Client: A histidine from the metal-binding motif lies in this site on the target, a peptide deformylase from Bacillota. I'd like to know what a minibinder needs there.

The target's sequence is MAIQKIVMYPAEVLEKKCRPVVKFDRKLAKLLDDMYDTMIEYDGVGLAAPQIGIDERIAIVDIDNELGTIELINPQILKTSGEQNGPEGCLSFPDLFGEVTRPNYVKIEAYNRKGKKYTLEAEEFLARAILHEIDHLDGILFTTKVSRYLEEDELKGVEIE

The starting binder's sequence is QRYESFDDLPERLRERIERRLERQRPWMPPALFAEFETIKARARTEEEARALIRELKELFPRF

Modelled complex:
Amino acid sequence: MAIQKIVMYPAEVLEKKCRPVVKFDRKLAKLLDDMYDTMIEYDGVGLAAPQIGIDERIAIVDIDNELGTIELINPQILKTSGEQNGPEGCLSFPDLFGEVTRPNYVKIEAYNRKGKKYTLEAEEFLARAILHEIDHLDGILFTTKVSRYLEEDELKGVEIE
Amino acid sequence: QRYESFDDLPERLRERIERRLERQRPWMPPALFAEFETIKARARTEEEARALIRELKELFPRF
């Protein structure tokens, strides 16, 4: 268990295209375990390797559903459809939330830690999380997609008199 | 497993809920924070605790 330091914006590694993973070995497995521990420590929904200073196409997503932790190694988007608008924040931007429009559905292919390819279809919040993390691997930050930033006490579903 | 109170849940789950509520409090009107404190106080199973964590994550997701 090794908690990694979160890289904060601005940082060059956050804005560059990450390199593909070519070796599916014990170092990769260790990195994934450290990323998981780091994501949990900071109570994140996902984490991409550039957020801990590593220039590789590796991300994880865990929305506390039945799928558990999804490991995204060399992911590729195969299909998207639909649209959703909702809040996003990022561990690399403390205290910043904005509304972001994304596809409602995504189908991806990626590799597991053993180098075996898989496909995954996701909708709604899971699709949002996956697309956010894939953007990180391409050096694309959610701030480039925000339509409106949120202010304190601005929460959907809250009744204000 | 069903516990007798929130305080009897596994420490890891209790800490996740309490830390997240503390971090998100500035973004919550007091009435909403109180609702989540009530939901927390009523949680008796790991499933219920994880459901609360999911609700909080969806309101203020950090990726």

Consultant: Every structure and binding effect here is computed from models of the complex, not measured. The binder's first and third helices face acidic target residues, and its tail ends in Phe63, beside that histidine, the target's His132. Each round mutates the best binder so far, the parent sequence.

Client: The first round puts leucine in place of Arg54, which hydrogen-bonds to the target's Asp64 backbone, and asparagine in place of Arg62, which lies against target Leu91 and Phe97. What happens?

Consultant: Predicted affinity is lower. The complex is modelled too uncertainly to read new contacts or blame either mutation.

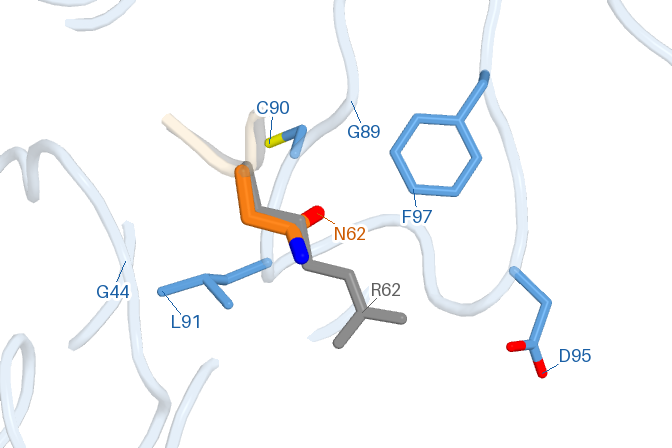
Asparagine (orange) in place of Arg62 (gray), with target residues including Leu91 and Phe97 in blue. Only one of the repeated predictions is pictured each time, with dashes for its possible hydrogen bonds; only those that persist from model to model count as bonds in the text.

Client: What about leucine in place of Arg20, which salt-bridges to the target's Asp43, with tyrosine in place of Gln24, which has no stable contact?

Consultant: The pair is predicted to boost binding and enters the parent sequence. Leu20 rests against Asp43, the binder's Arg19 and Arg23 take over the charge pairing, and Tyr24 meets target Phe97. The gain may come from adding an aromatic contact while Asp43 stays partnered.

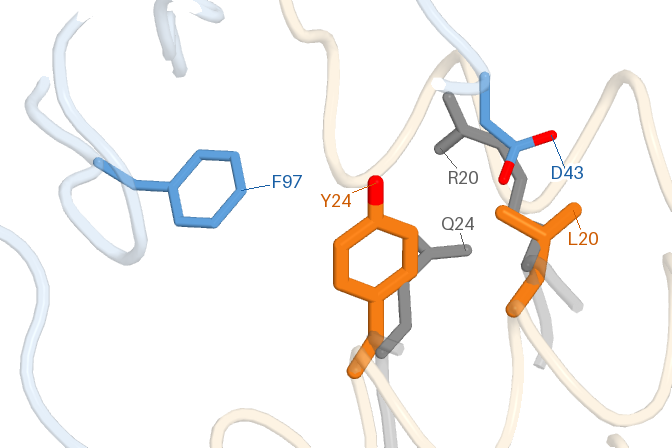
Leucine in place of Arg20 and tyrosine in place of Gln24, with target Asp43 and Phe97.

Client: Next is glutamate in place of Arg54, now salt-bridged to target Asp64, and tyrosine in place of Phe60, which touches target Phe97 and Leu155.

Consultant: Predicted affinity is much lower. Tyr60 keeps the same partners, but Glu54 brings a negative charge close to Asp64. Repulsion is the likelier cause, though the tyrosine's hydroxyl could also cost something.

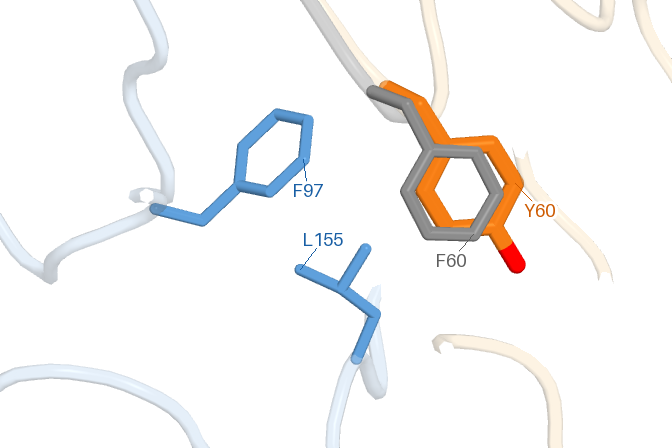
Tyrosine in place of Phe60, with target Phe97 and Leu155.

Client: And asparagine in place of Pro26, with arginine in place of Trp27? The proline grazes target Glu152 and Asp153, while the tryptophan covers target Asp95, Phe97, Leu150 and Glu151.

Consultant: That is predicted to be harmless but no gain, so the parent sequence stays. Arg27 still touches Phe97 and hydrogen-bonds to Asp95's backbone, perhaps making up for the lost ring.

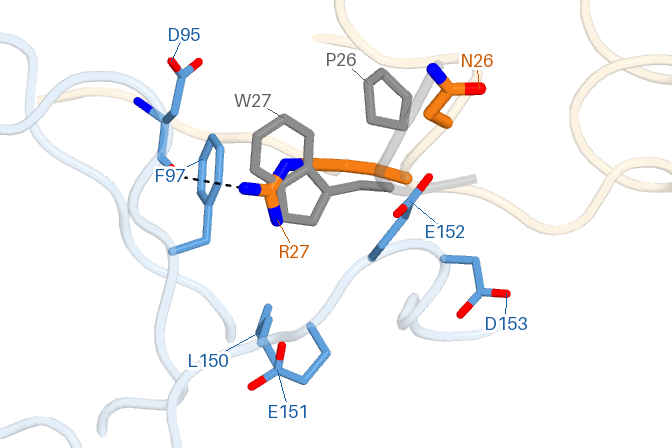
Asparagine in place of Pro26 and arginine in place of Trp27, near target Asp95, Phe97 and Glu152.

Client: Suppose aspartate goes in place of Glu35, which touches target Ile160, and valine in place of Phe63, which sits among target Val45, Glu88, Phe125, Arg128, Ala129 and His132.

Consultant: Together they are predicted to diminish binding. Asp35 still reaches Ile160, but Val63 loses Glu88, Phe125 and Arg128, along with backbone hydrogen bonds to target Gln51 and Leu91. Valine probably fills too little of the pocket.

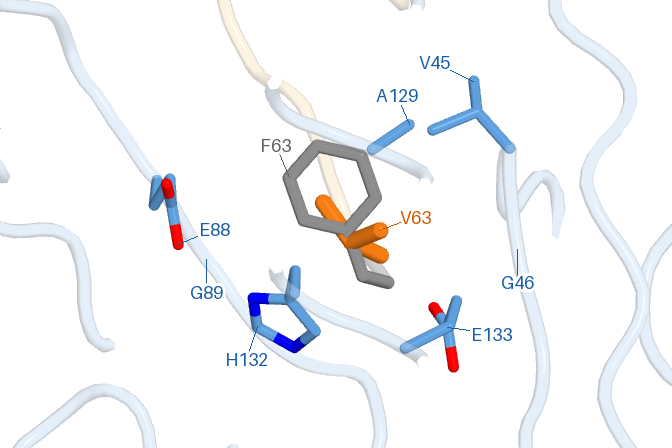
Valine in place of Phe63, with target Val45, Ala129 and His132.

Client: How about aspartate in place of Glu55, at the fringe of target Ile160, and glutamate in place of Lys57, which leans on target Val45?

Consultant: Predicted affinity is essentially unchanged, and neither is kept. Asp55 remains peripheral and Glu57 still meets Val45, suggesting that this contact needs no positive charge.

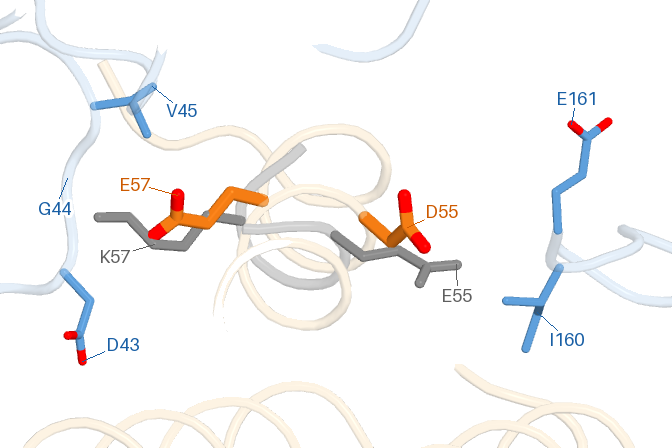
Aspartate in place of Glu55 and glutamate in place of Lys57, with target Val45 and Ile160.

Client: Now arginine in place of Trp27 again, beside target Asp95 and Phe97, with serine in place of Leu32, which contacts target Ile160.

Consultant: This combination is predicted to be very harmful. Arg27 forms a salt bridge with Asp95, but Ser32 only brushes target Leu155, and the binder's Tyr24 leaves Phe97. Since Arg27 is tolerated alongside Asn26, I suspect the lost hydrophobic side chain at position 32.

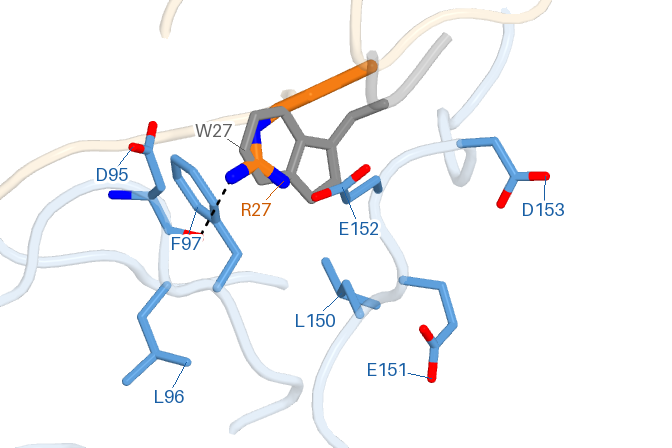
Arginine in place of Trp27, with target Asp95, Phe97 and Glu152.

Client: What of proline in place of Leu32, next to target Ile160, and glutamate in place of Phe63, in the pocket by target His132?

Consultant: They are predicted to diminish binding. Pro32 makes no lasting contact, and Glu63 sits near the target's Glu133. Both the missing hydrophobic contact and the like charges may contribute.

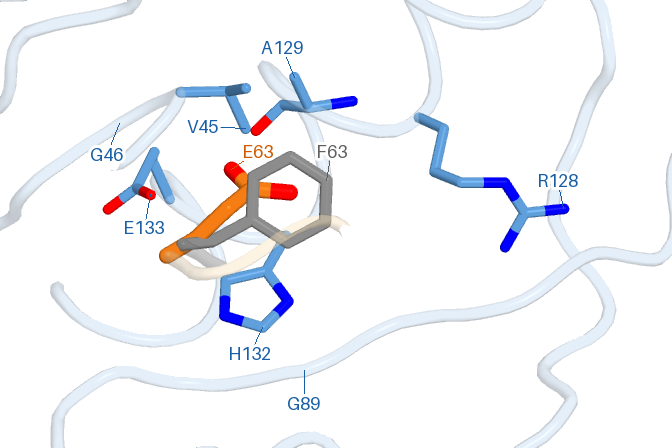
Glutamate in place of Phe63, with target Val45, His132 and Glu133.

Client: This round has tyrosine in place of Leu20, which rests on target Asp43, and isoleucine in place of Arg50, which just reaches target Asp64.

Consultant: Predicted affinity is lower. Tyr20 hydrogen-bonds to Asp43's backbone, while Ile50 finds no partner. The binder's Arg23 switches from Asp43 to target Asp95, and its Lys57 replaces Arg54 in the bridge to Asp64. That rearrangement may outweigh the new hydrogen bond.

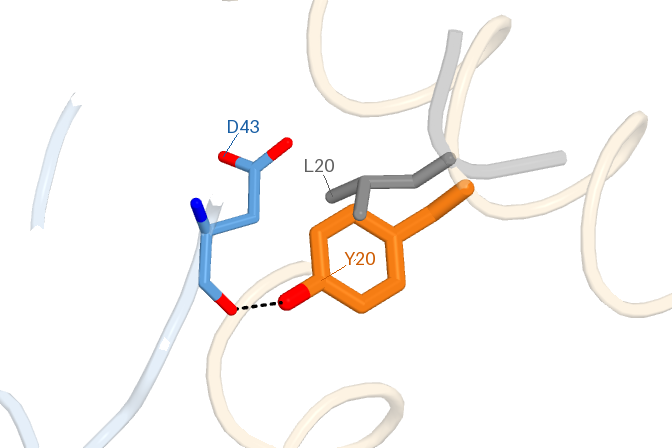
Tyrosine in place of Leu20, with target Asp43.

Client: And asparagine in place of Arg16, which salt-bridges to target Asp43, with methionine in place of Leu32, against target Ile160?

Consultant: Predicted affinity is higher, and both join the parent sequence. Asn16 hardly reaches Asp43, but Met32 spans target Leu155, Val158 and Ile160. A long, flexible, nonpolar side chain plausibly suits that patch, although either mutation could be contributing.

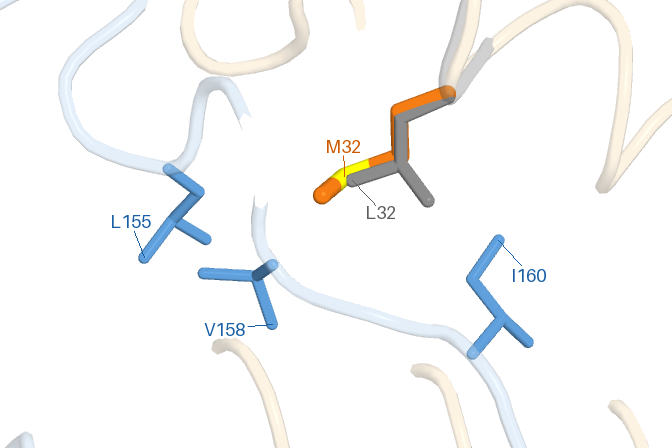
Methionine in place of Leu32, with target Leu155, Val158 and Ile160.

Client: Then comes phenylalanine in place of Tyr3, which has no regular target contact, and arginine in place of Asn16, at the edge of target Asp43.

Consultant: The pair is predicted to be harmful. Phe3 remains without a partner and Arg16 regains its bridge to Asp43, but the binder's Arg50 loses one it now has with target Asp64. This hints that Asn16 is useful in itself, though Phe3 could be affecting the fold.

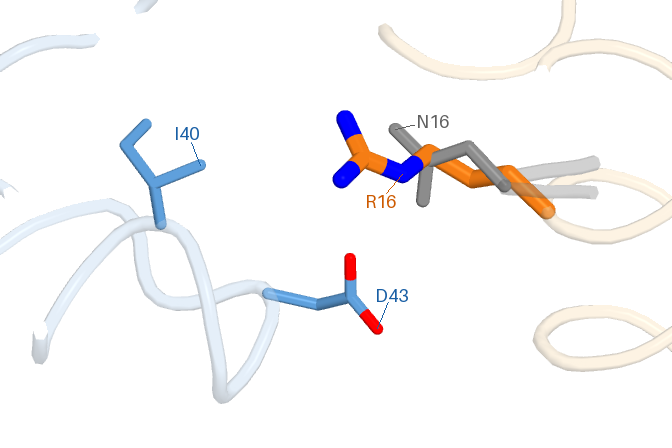
Arginine in place of Asn16, with target Ile40 and Asp43.

Client: What about glycine in place of Glu58, which lies along target Phe125, and tyrosine in place of Phe63, whose pocket includes that same residue?

Consultant: They are predicted to diminish binding sharply. Gly58 scarcely meets Phe125, and Tyr63 keeps its backbone hydrogen bonds but loses target Phe125 and Arg128. The hydroxyl may fit the pocket poorly, and glycine may loosen the helix.

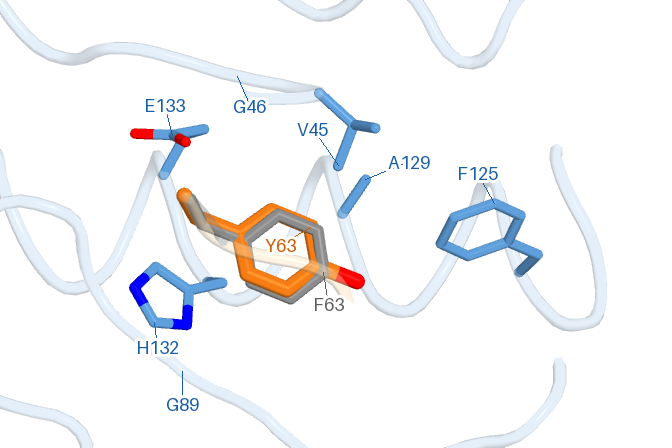
Tyrosine in place of Phe63, with target Val45, Phe125 and His132.

Client: Take glutamate in place of both Arg62 and Phe63. The arginine touches target Leu91 and Phe97 and hydrogen-bonds to target Tyr42 and Val45, while the phenylalanine fills the pocket.

Consultant: Predicted affinity is far lower, and no reliable binding arrangement emerges. Adjacent negative charges probably suit this acidic site badly, but there are no trustworthy contacts to confirm it.

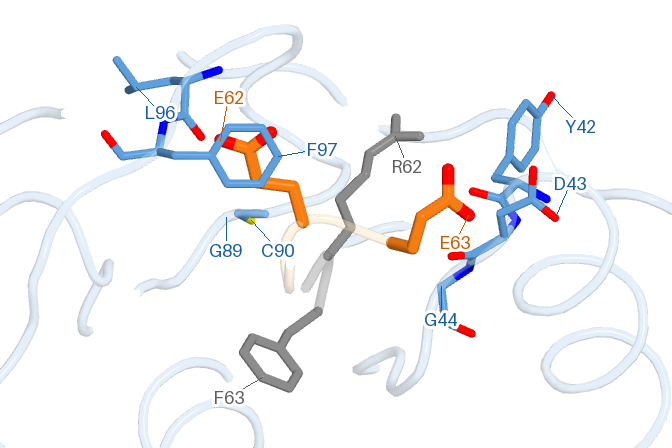
Glutamate in place of Arg62 and Phe63, laid onto the parent sequence's pose, with target Tyr42, Asp43 and Phe97.

Client: How does leucine in place of Arg54 fare with aspartate in place of Glu58? The old residues engage target Asp64 and Phe125, respectively.

Consultant: That is predicted to be very harmful. Leu54 touches Asp64 but cannot pair with its charge, and the shorter Asp58 only skims target Pro87 and Phe125. The third helix seems to need charge at one position, reach at the other, or both.

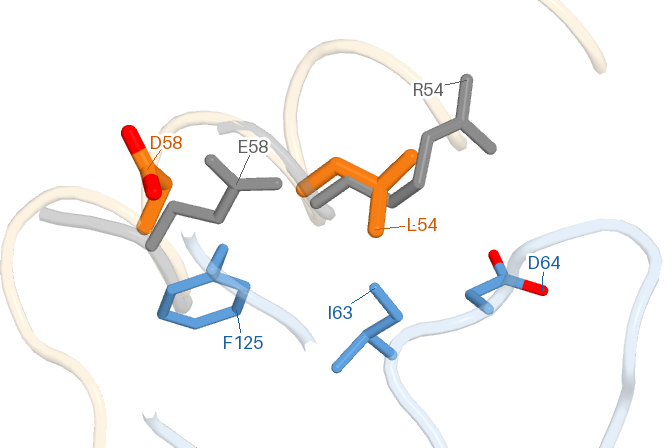
Leucine in place of Arg54 and aspartate in place of Glu58, with target Asp64 and Phe125.

Client: Consider alanine in place of Trp27, which covers the target's Phe97 and Leu150 patch, and lysine in place of Met28, which brushes target Asp153.

Consultant: Here predicted affinity is much lower. Both new residues make only glancing contact with target Lys156, and position 27 leaves its patch. Alanine is probably too small to hold this end of the helix there.

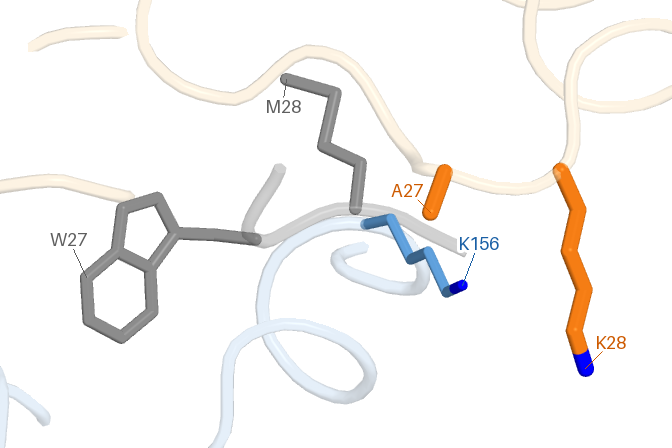
Alanine in place of Trp27 and lysine in place of Met28, with target Lys156 and the old binder laid onto the new pose.

Client: Asparagine in place of Pro26 and arginine in place of Trp27 return, on the current parent sequence. The proline now rests on target Glu152, and the tryptophan on target Asp95, Phe97, Leu150 and Glu151.

Consultant: This time they are predicted to be helpful, and both are kept. Asn26 makes little contact, while Arg27 lies against Phe97 and Glu152 and hydrogen-bonds to the backbones of Asp95 and Leu150. The bond to Leu150 is absent from the earlier attempt, so Asn16 and Met32 may let this region settle differently.

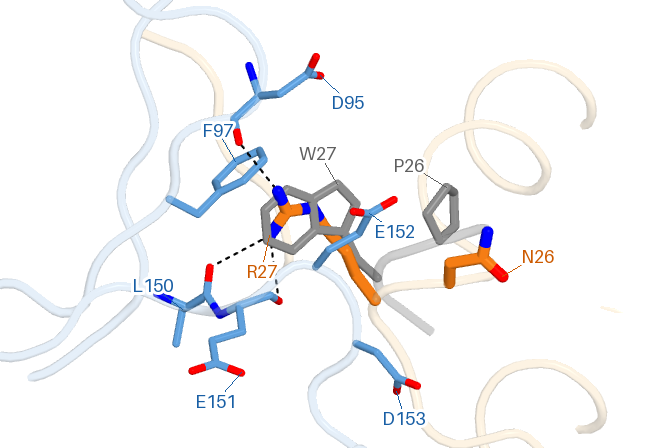
Asparagine in place of Pro26 and arginine in place of Trp27, with target Asp95, Phe97 and Leu150.

Client: And asparagine in place of Arg54, the partner of target Asp64, with phenylalanine in place of Glu58, beside target Phe125?

Consultant: These are predicted to diminish binding. Asn54 hydrogen-bonds to Asp64, and Phe58 touches target Ile63 and Phe125. Those contacts may not repay the lost salt bridge.

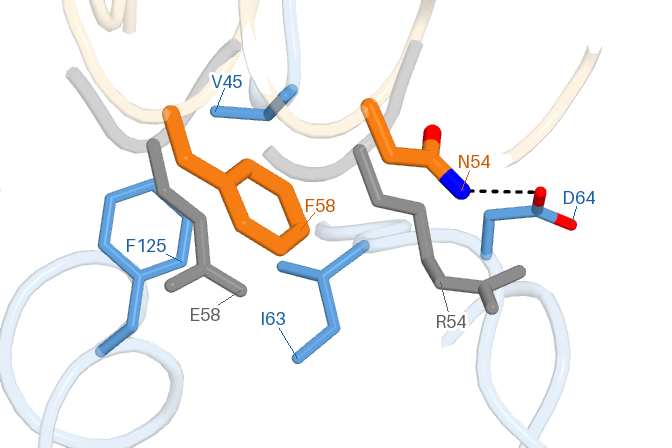
Asparagine in place of Arg54 and phenylalanine in place of Glu58, with target Ile63, Asp64 and Phe125.

Client: What follows from serine in place of Pro29, which grazes target Leu155, and glycine in place of the pocket-filling Phe63?

Consultant: Predicted affinity is lower. Ser29 only brushes target Asp153. Gly63 keeps the backbone hydrogen bonds to target Gln51, Gly89 and Leu91 but leaves the pocket empty, which suggests those bonds cannot substitute for the ring.

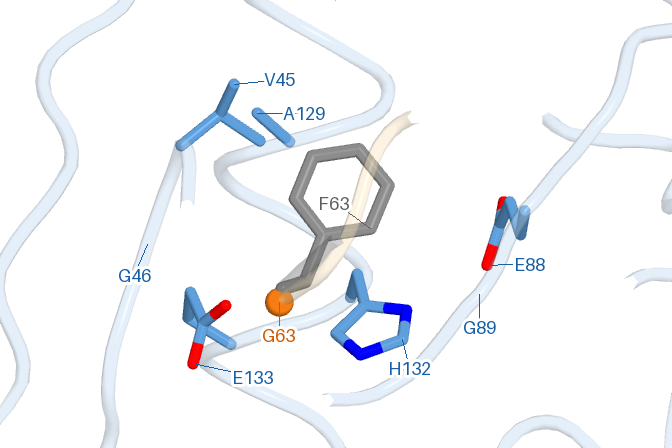
Glycine in place of Phe63, with target Val45, Gly89 and His132.

Client: So which design comes out best?

Consultant: The one carrying Asn16, Leu20, Tyr24, Asn26, Arg27 and Met32, whose predicted affinity is far higher than the starting binder's, with a confidently modelled interface.

Its sequence is QRYESFDDLPERLRENIERLLERYRNRMPPAMFAEFETIKARARTEEEARALIRELKELFPRF

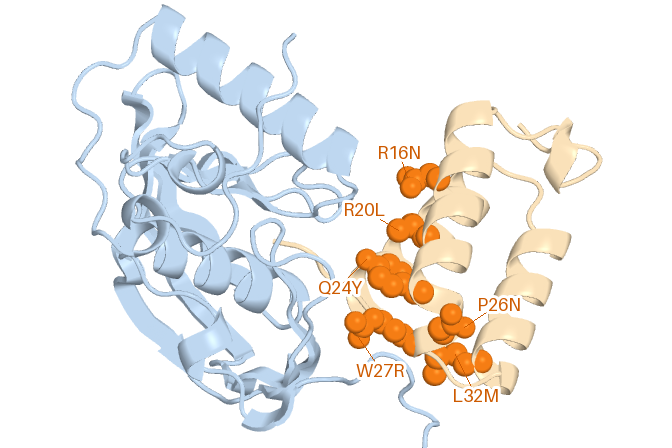
The final complex, with the target pale blue, the binder pale orange and side chains that differ from the start as orange spheres.

Client: What does this target want from a binder?

Consultant: The mutations all come in pairs, so individual roles are inferred. The predictions favor keeping the binder's tail: Phe60 against target Phe97, Pro61 and Arg62 making backbone hydrogen bonds, and Phe63 filling the pocket beside target His132. On the third helix, they favor the positive Arg54 opposite target Asp64, and Glu58 reaching target Phe125.

Elsewhere they favor Leu20 against target Asp43, with the binder's Arg19 and Arg23 supplying charge, an aromatic Tyr24 on target Phe97, and a nonpolar Met32 toward target Leu155, Val158 and Ile160, although that last contact does not persist in the final model. Position 27 appears to need a large side chain, with arginine's advantage depending on the surrounding sequence.

They argue against small, acidic or hydroxyl-bearing replacements for Phe63, removing the positive charge at 54 or 62, shortening 27 or 58, and putting serine or proline at 32.